# Mutating a helical minibinder against Cmr5

The target was Cmr5, a bacterial protein associated with type III-B CRISPR systems. Its binding site was a largely helical surface that mixed hydrophobic side chains with polar groups and several arginines.

Target sequence: MSPESRKAVARKAAIRRWTRVRFGAAGFGVLRLPGGEAIDAGLAALAGGEETIESLLVSLAAPRLKREGVPIPRELFPNANSRLYRLLGRTSGDMAHARYLAWLRQATSFADACASARLTRGKNA

Starting sequence of the 66-residue minibinder: SYEEKIKELKKLKKKVEELKKEVEKLEKKYAKAGSEKHKIAMQIMDLMNKIQRIELAINKIEEEMQ

Structure prediction before any mutation:
């Protein structure tokens, strides 16, 4: 395993530990938060430096996700909106924009769900 | 001042909600559009970029208050 691969594994493990401490689960998909599986995949891909649909989605939503307490890696993809739209265009043709909107809705739903969960935990703490 | 920062945060958060509603309206127009789908897609992307910038500003103000 290369040094870069070891660092990616360590970052992924740290994200899972942080998620378990803050939200009580190893990942957001396990919590059944809307969009949680997409965010899990995006964080894992970012930790590995991989440009994917999900890592671009996390990159474009990063400011809001950070505010909701999600452990966002320091290195993000710049111009993530444009990159995501172009990636979907290459893989989906005429369906690219519909898929782009569907992915945006997942990120928005996830962030809103985190905000609700955070408010509930704040009231109980 | 602290009170000025709270007022600015409320203003920015309200603007984000307004922009989200504009995105929803454009999504409905997109669903009905024919030849204009690309134009509407670009408008939505521009709004999402604006939302991202406002969210960054909110984060910076909140950090300054700590």
């Amino acid at each position: 395993m290369s040094p870069e691969s070891r660092k990616a594994v360590a970052r992924k493990a740290a994200i899972r530990r942080w998620t378990r401490v803050r939200f009580g689960a190893a990942g957001f998909g396990v919590l059944r938060l809307p969009g949680g599986e997409a965010i899990d995949a995006g964080l894992a891909a970012l930790a590995g430096g991989e440009e994917t649909i999900e890592s671009l989605l996390v990159s474009l939503a990063a400011p809001r996700l950070k505010r909701e307490g999600v452990p966002i890696p320091r290195e993000l993809f710049p111009n993530a909106n444009s990159r995501l739209y172009r990636l979907l265009g290459r893989t989906s043709g005429d369906m690219a924009h519909a898929r782009y909107l569907a992915w945006l809705r997942q990120a928005t739903s996830f962030a809103d769900a985190c905000a609700s969960a955070r408010l509930t935990r704040g009231k109980n703490a | 001042s602290y009170e000025e920062k709270i007022k600015e945060l409320k203003k920015l958060k309200k603007k984000v909600e307004e922009l989200k509603k504009e995105v929803e309206k454009l999504e409905k127009k997109y669903a009905k559009a024919g030849s204009e789908k690309h134009k509407i897609a670009m408008q939505i992307m521009d709004l999402m970029n604006k939302i991202q910038r406002i969210e960054l500003a909110i984060n910076k103000i909140e950090e300054e208050m700590q």

At the start, the binder's second helix made most of the contacts, running from target H97 and Y85 past N81 to L60, P63 and R67. Its first helix also reached target H97, L101 and R105. Each step mutated the best design so far, called the current lead, and was judged against it. All structures and binding effects described here were computed, and confirming them would take experiments.

## Step 1: E27A and N59R

Binder E27, in the first helix, formed a salt bridge with target R105. Binder N59, in the second, hydrogen-bonded to target R67 and the backbone of P63. With alanine and arginine in their places, the variant came out far behind in the prediction, and no reliable pose emerged. Losing a salt bridge and placing a positive charge beside R67 could both have contributed.

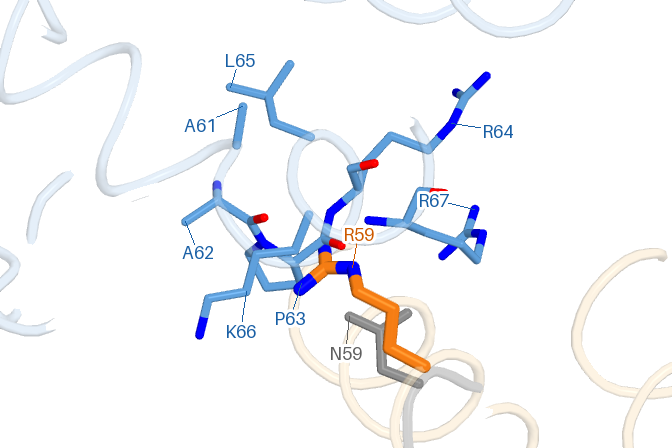
N59R is overlaid on the earlier design's pose near target P63, R64 and R67, with the old side chain gray, the new one orange and target residues blue. These views use one predicted model apiece and draw its polar contacts as dashes; the text goes by what most predictions agree on, which may be fewer bonds.

## Step 2: Q52M

Binder Q52, midway along the second helix, lay against target L60 and P63 and hydrogen-bonded to the backbone of S59 and L60. The methionine variant was predicted to bind more weakly, and its placement was uncertain. Methionine has a similar length but no amide, so it probably left those backbone groups without a partner.

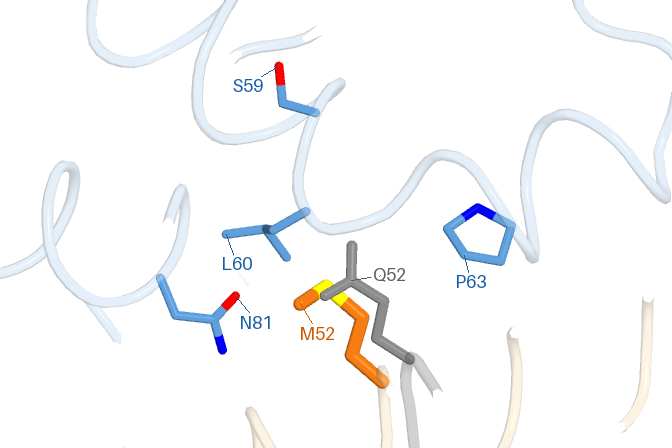
Q52M is shown with target S59, L60, P63 and N81.

## Step 3: L56G and N59T

Both mutations faced target P63, which binder L56 touched with its side chain and binder N59 held through a backbone hydrogen bond. The pair underperformed in silico and gave no dependable model of the complex. Glycine removes packing surface, threonine may not reach asparagine's partners, and neither favors a helix, so either could have been responsible.

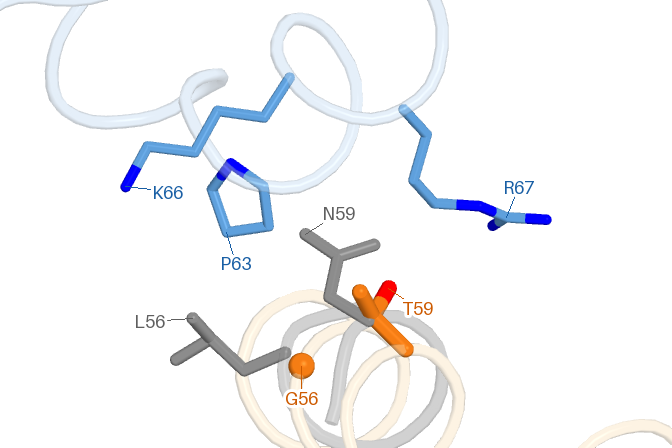
N59T and L56G appear beside target P63, K66 and R67.

## Step 4: A41E and E62D

Near opposite ends of the second helix, binder A41 rested on target H97 and binder E62 only grazed target R67. The double mutant came out behind in the prediction. Its contacts could not be assigned with confidence. Glutamate may have been too large for the alanine's place, although the shorter acid at position 62 was not tested separately.

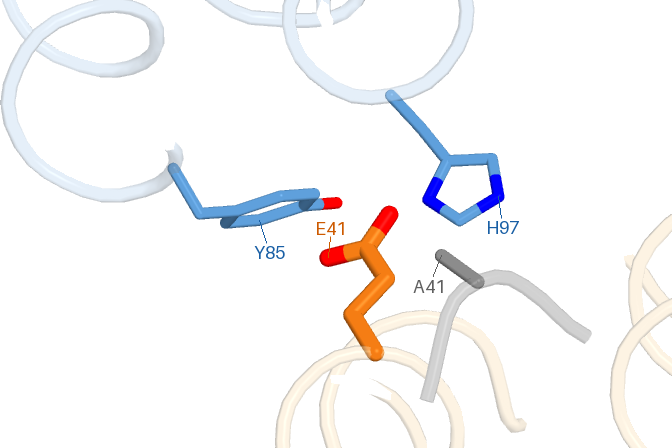
A41E is drawn with target Y85 and H97.

## Step 5: Q52D

Aspartate replaced binder Q52, whose amide bonded to the backbone of target S59 and L60. This variant was predicted to bind far more weakly, with no settled pose. A carboxylate cannot donate hydrogen bonds to backbone carbonyls, and burying its charge beside target L60 and P63 would probably be costly.

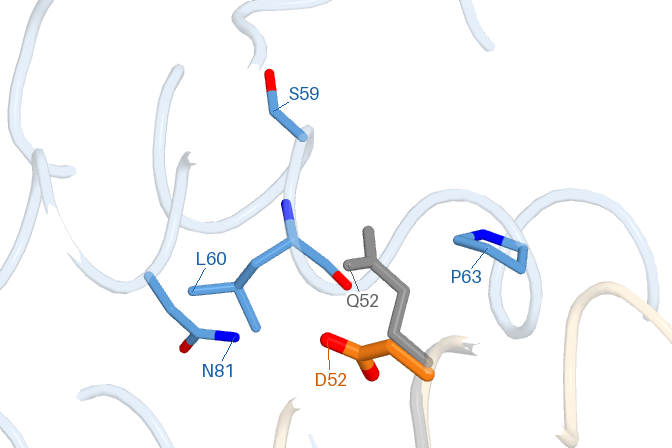
Q52D is superimposed on the earlier design's pose among target S59, L60, P63 and N81.

## Step 6: Q52N

Asparagine kept the amide of binder Q52 but shortened its reach toward target S59 and L60. The prediction was essentially unchanged, and the mutation was not adopted. N52 still touched target P63, but the backbone hydrogen bonds at this position disappeared, as did the bond from binder N59 to target R67. A neutral amide seemed to suit this spot even without those bonds, though the contacts did not explain why their loss cost so little.

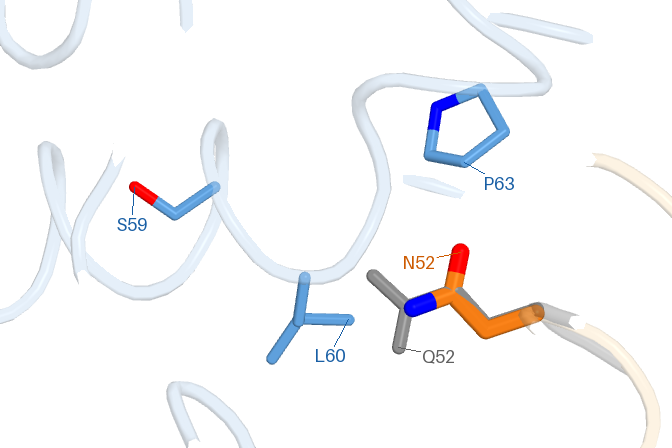
Q52N is shown next to target S59, L60 and P63.

## Step 7: E27D and M45K

This step shortened binder E27, the partner of target R105, and put lysine in place of binder M45, which lay against target N81 and Y85. The variant underperformed badly in silico and could not be placed reliably. A charge in methionine's packing site was a plausible cause, but the two mutations were not separated.

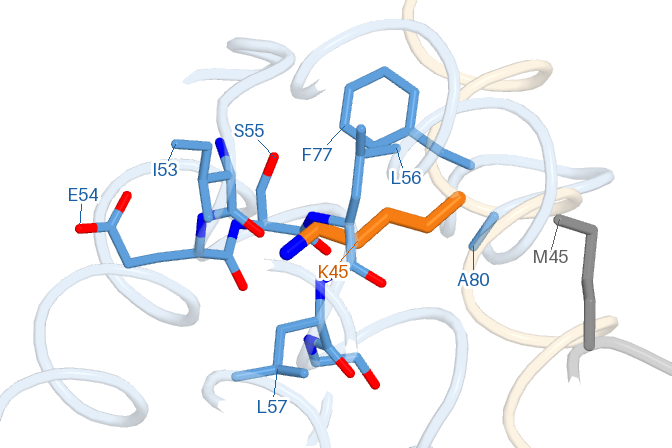
M45K is laid onto the earlier design's pose, with target residues including L56, L57, F77 and A80.

## Step 8: M48Y and L56A

In the second helix, binder M48 contacted target L104 and binder L56 contacted target P63. Enlarging the former to tyrosine and trimming the latter to alanine left the design about level in the prediction, so the current lead stayed. Both new residues kept those partners, while binder N59 lost its hydrogen bond to target R67. Either both positions tolerated the change in size, or opposing effects cancelled.

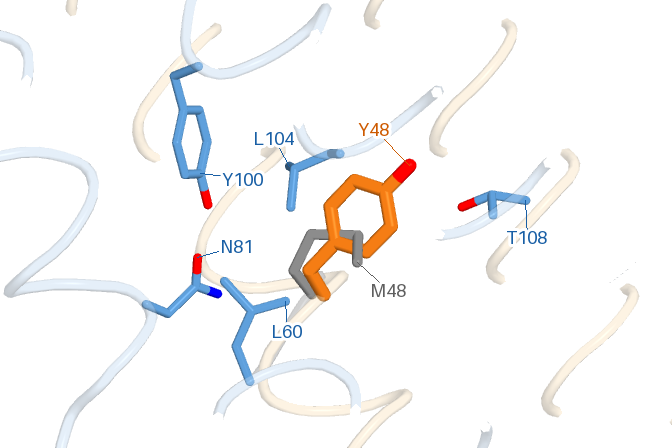
M48Y appears among target L60, N81, Y100, L104 and T108.

## Step 9: M48S and E55Q

Serine replaced binder M48, next to target L104. Glutamine replaced binder E55, which lay along target P63 and R64 and formed a salt bridge with R67. Predicted binding was much weaker, and no trustworthy pose was found. The pair removed both side-chain bulk and a negative charge near arginines, and either loss might have mattered.

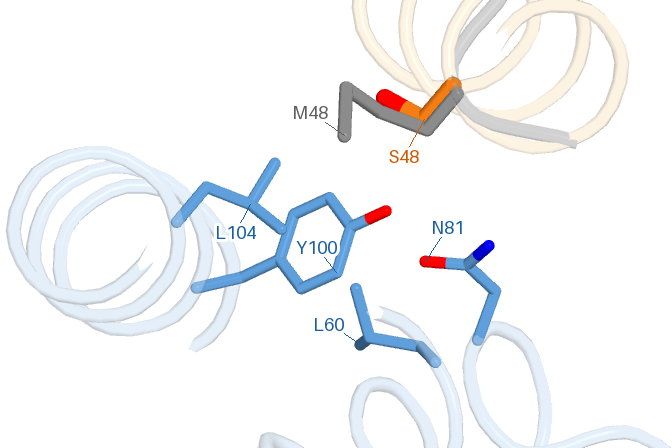
M48S is overlaid on the earlier design's pose near target L60, N81, Y100 and L104.

## Step 10: M48F and N59T

Binder M48, the contact for target L104, became phenylalanine, while binder N59, bonded to target P63 and R67, became threonine. The result came out behind in the prediction, with its geometry unresolved. Because an aromatic residue at position 48 had been tolerated in step 8, and N59T had also featured in step 3, suspicion fell on the threonine, though without proof.

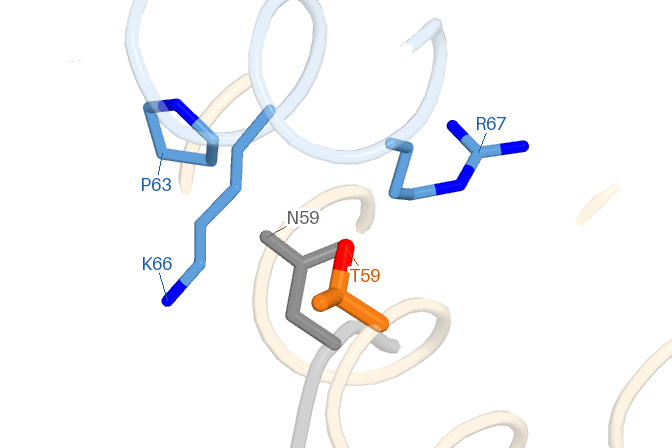
N59T is drawn beside target P63, K66 and R67.

## Step 11: Q52R and L56F

Binder Q52 and L56, one helical turn apart, both leaned on target P63. Changing them to arginine and phenylalanine gave a variant that underperformed by a wide margin in silico. No convincing pose accompanied it. The larger side chains may have crowded the proline, and arginine added positive charge near an already basic stretch of the target.

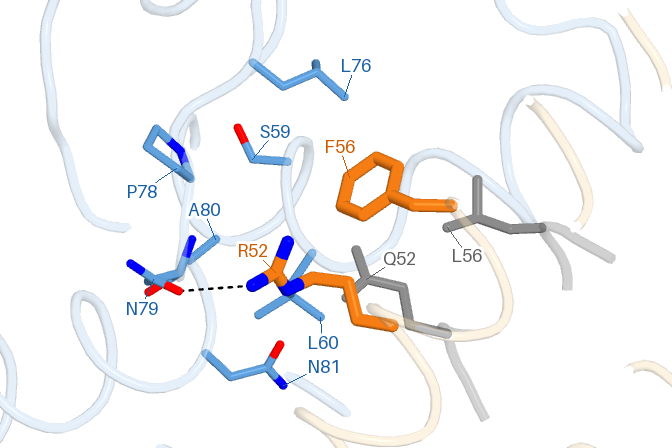
Q52R and L56F are shown with target S59, L60, L76, N79 and N81.

## Step 12: A41G and N49M

Binder A41 touched target H97, and binder N49 hydrogen-bonded to target N81. With glycine and methionine at these positions, the design was predicted to bind more weakly. Its contacts remained uncertain, but methionine could not have replaced the amide's hydrogen bond, and glycine may have loosened the helix.

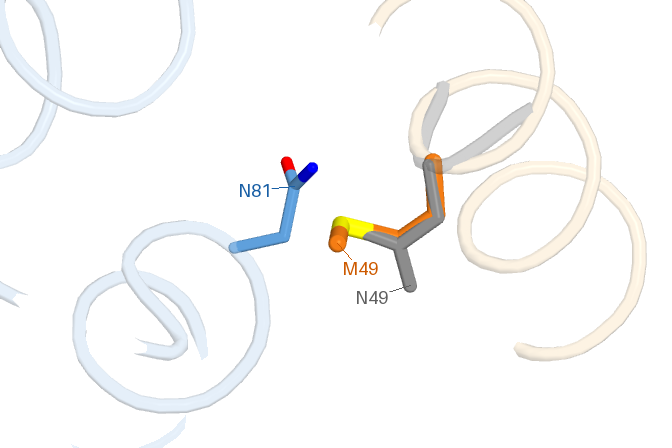
N49M is superimposed on the earlier design's pose beside target N81.

## Step 13: A31E

Binder A31, in the first helix, had no consistent contact with the target. Glutamate there made no appreciable difference in silico, and the starting design remained the current lead. E31 only brushed target R105, probably too loosely for the opposite charges to add much.

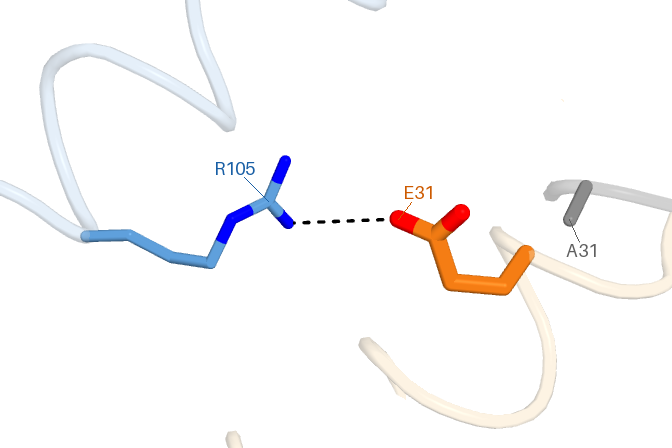
A31E appears with target R105.

## Step 14: E27D and M48K

Aspartate shortened binder E27, which paired with target R105, and lysine replaced binder M48, which rested on target L104. This variant came out far ahead in the prediction and became the current lead, carrying both mutations forward.

The binder shifted on the target. K48 lay against target N81 and hydrogen-bonded to Y100, while D27 had no lasting contact. Binder N49 gained packing with target N79 and hydrogen bonds to S82 and the backbone of N81. Binder A41 moved from target H97 to Y85, binder Y30 left target L101, and binder K20 was no longer near the like charge of target R64.

Lysine offers a long hydrocarbon stem with a hydrogen-bonding tip, which may have favored this new arrangement. Giving up the salt bridge at position 27 may also have freed the binder to move, so neither mutation could take the credit alone.

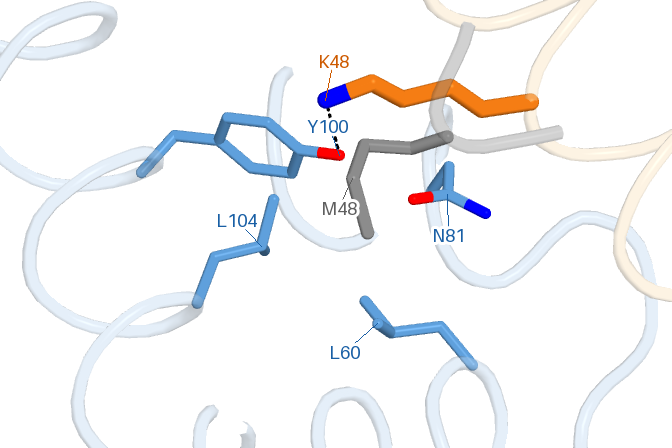
M48K is shown among target L60, N81, Y100 and L104.

## Step 15: A41T

In the current lead, binder A41 sat against target Y85. Threonine at this position was predicted to bind far more weakly and yielded no reliable pose. Its branched side chain may have been too bulky beside the tyrosine ring, and it is also less suited to a helix than alanine.

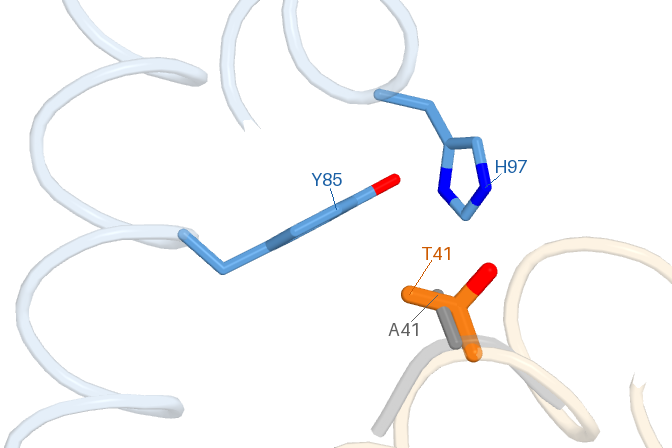
A41T is drawn near target Y85 and H97.

## Step 16: A41G and K48V

Glycine removed the methyl group with which binder A41 met target Y85, and valine replaced binder K48, the partner of target N81 and Y100. The pair fell far behind in the prediction, leaving the binding mode unclear. Valine could not supply lysine's reach or hydrogen bond, and glycine may have cost both packing and helix stability.

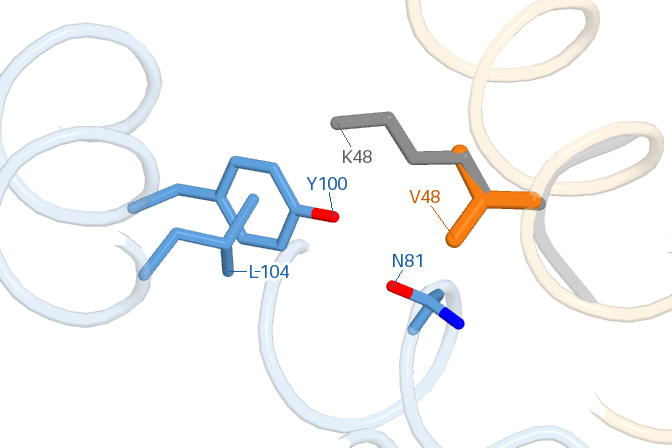
K48V is laid onto the earlier design's pose beside target N81, Y100 and L104.

## Step 17: Q52N

Asparagine was tried again at binder Q52, which now lay against target L60 and P63 and hydrogen-bonded to the backbone of S59. The variant outperformed the current lead in silico, and the mutation was kept. N52 retained both packing partners and bonded to the backbone of L60 instead, while binder N59 stopped packing against target R67. The same mutation had been neutral in step 6, suggesting that the shifted pose suited the shorter amide.

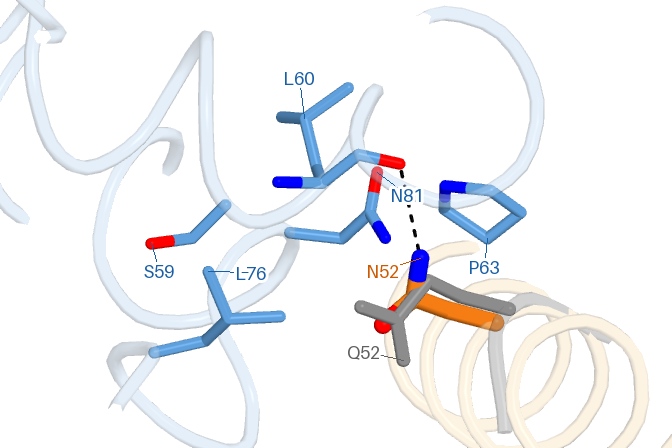
Q52N appears with target S59, L60, P63, L76 and N81.

## The design with E27D, M48K and Q52N

The best design overall came from step 17. It was predicted to bind far more tightly than the starting design, and its interface was modelled with confidence.

Final sequence: SYEEKIKELKKLKKKVEELKKEVEKLDKKYAKAGSEKHKIAMQIMDLKNKINRIELAINKIEEEMQ

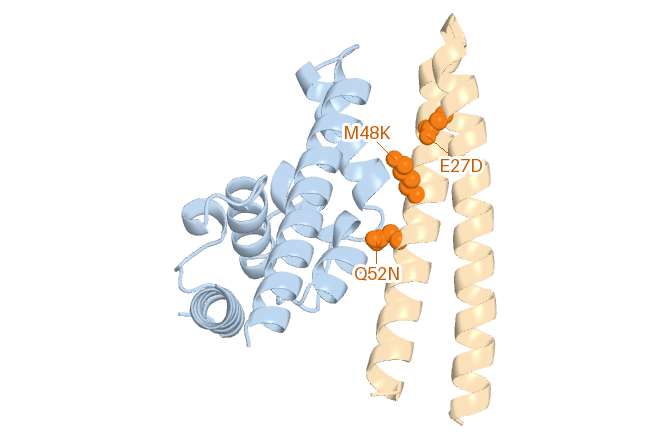
The whole final complex is shown with the target pale blue, the binder pale orange and the side chains of E27D, M48K and Q52N as orange spheres.

## What Cmr5 wants from a binder

The predictions favored an interface carried mainly by one helix with a polar center. That meant lysine at binder position 48 to reach target Y100, asparagine at 49 to engage target N79, N81 and S82, and a neutral amide at 52 against the backbone near target L60. Asparagine was the better amide there once D27 and K48 were present.

Nonpolar packing flanked this center. Binder A41, M42 and M45 covered target Y85, while binder L56 met target A62, P63 and L76. Around these, binder Y30 rested on target H97, binder E55 lay against target P63, and binder R53 hydrogen-bonded to target N79. Target R67 took a hydrogen bond from binder N59 and a salt bridge from binder E62. The original salt bridge to target R105 was dispensable in this pose.

The clearest things to avoid, according to single-mutation predictions, were threonine at binder position 41 and methionine or aspartate at 52. Paired mutations argued more tentatively against glycine in the contact helix, lysine at 45, short side chains at 48, added bulk at 52 and 56 together, and replacing the asparagines at 49 and 59.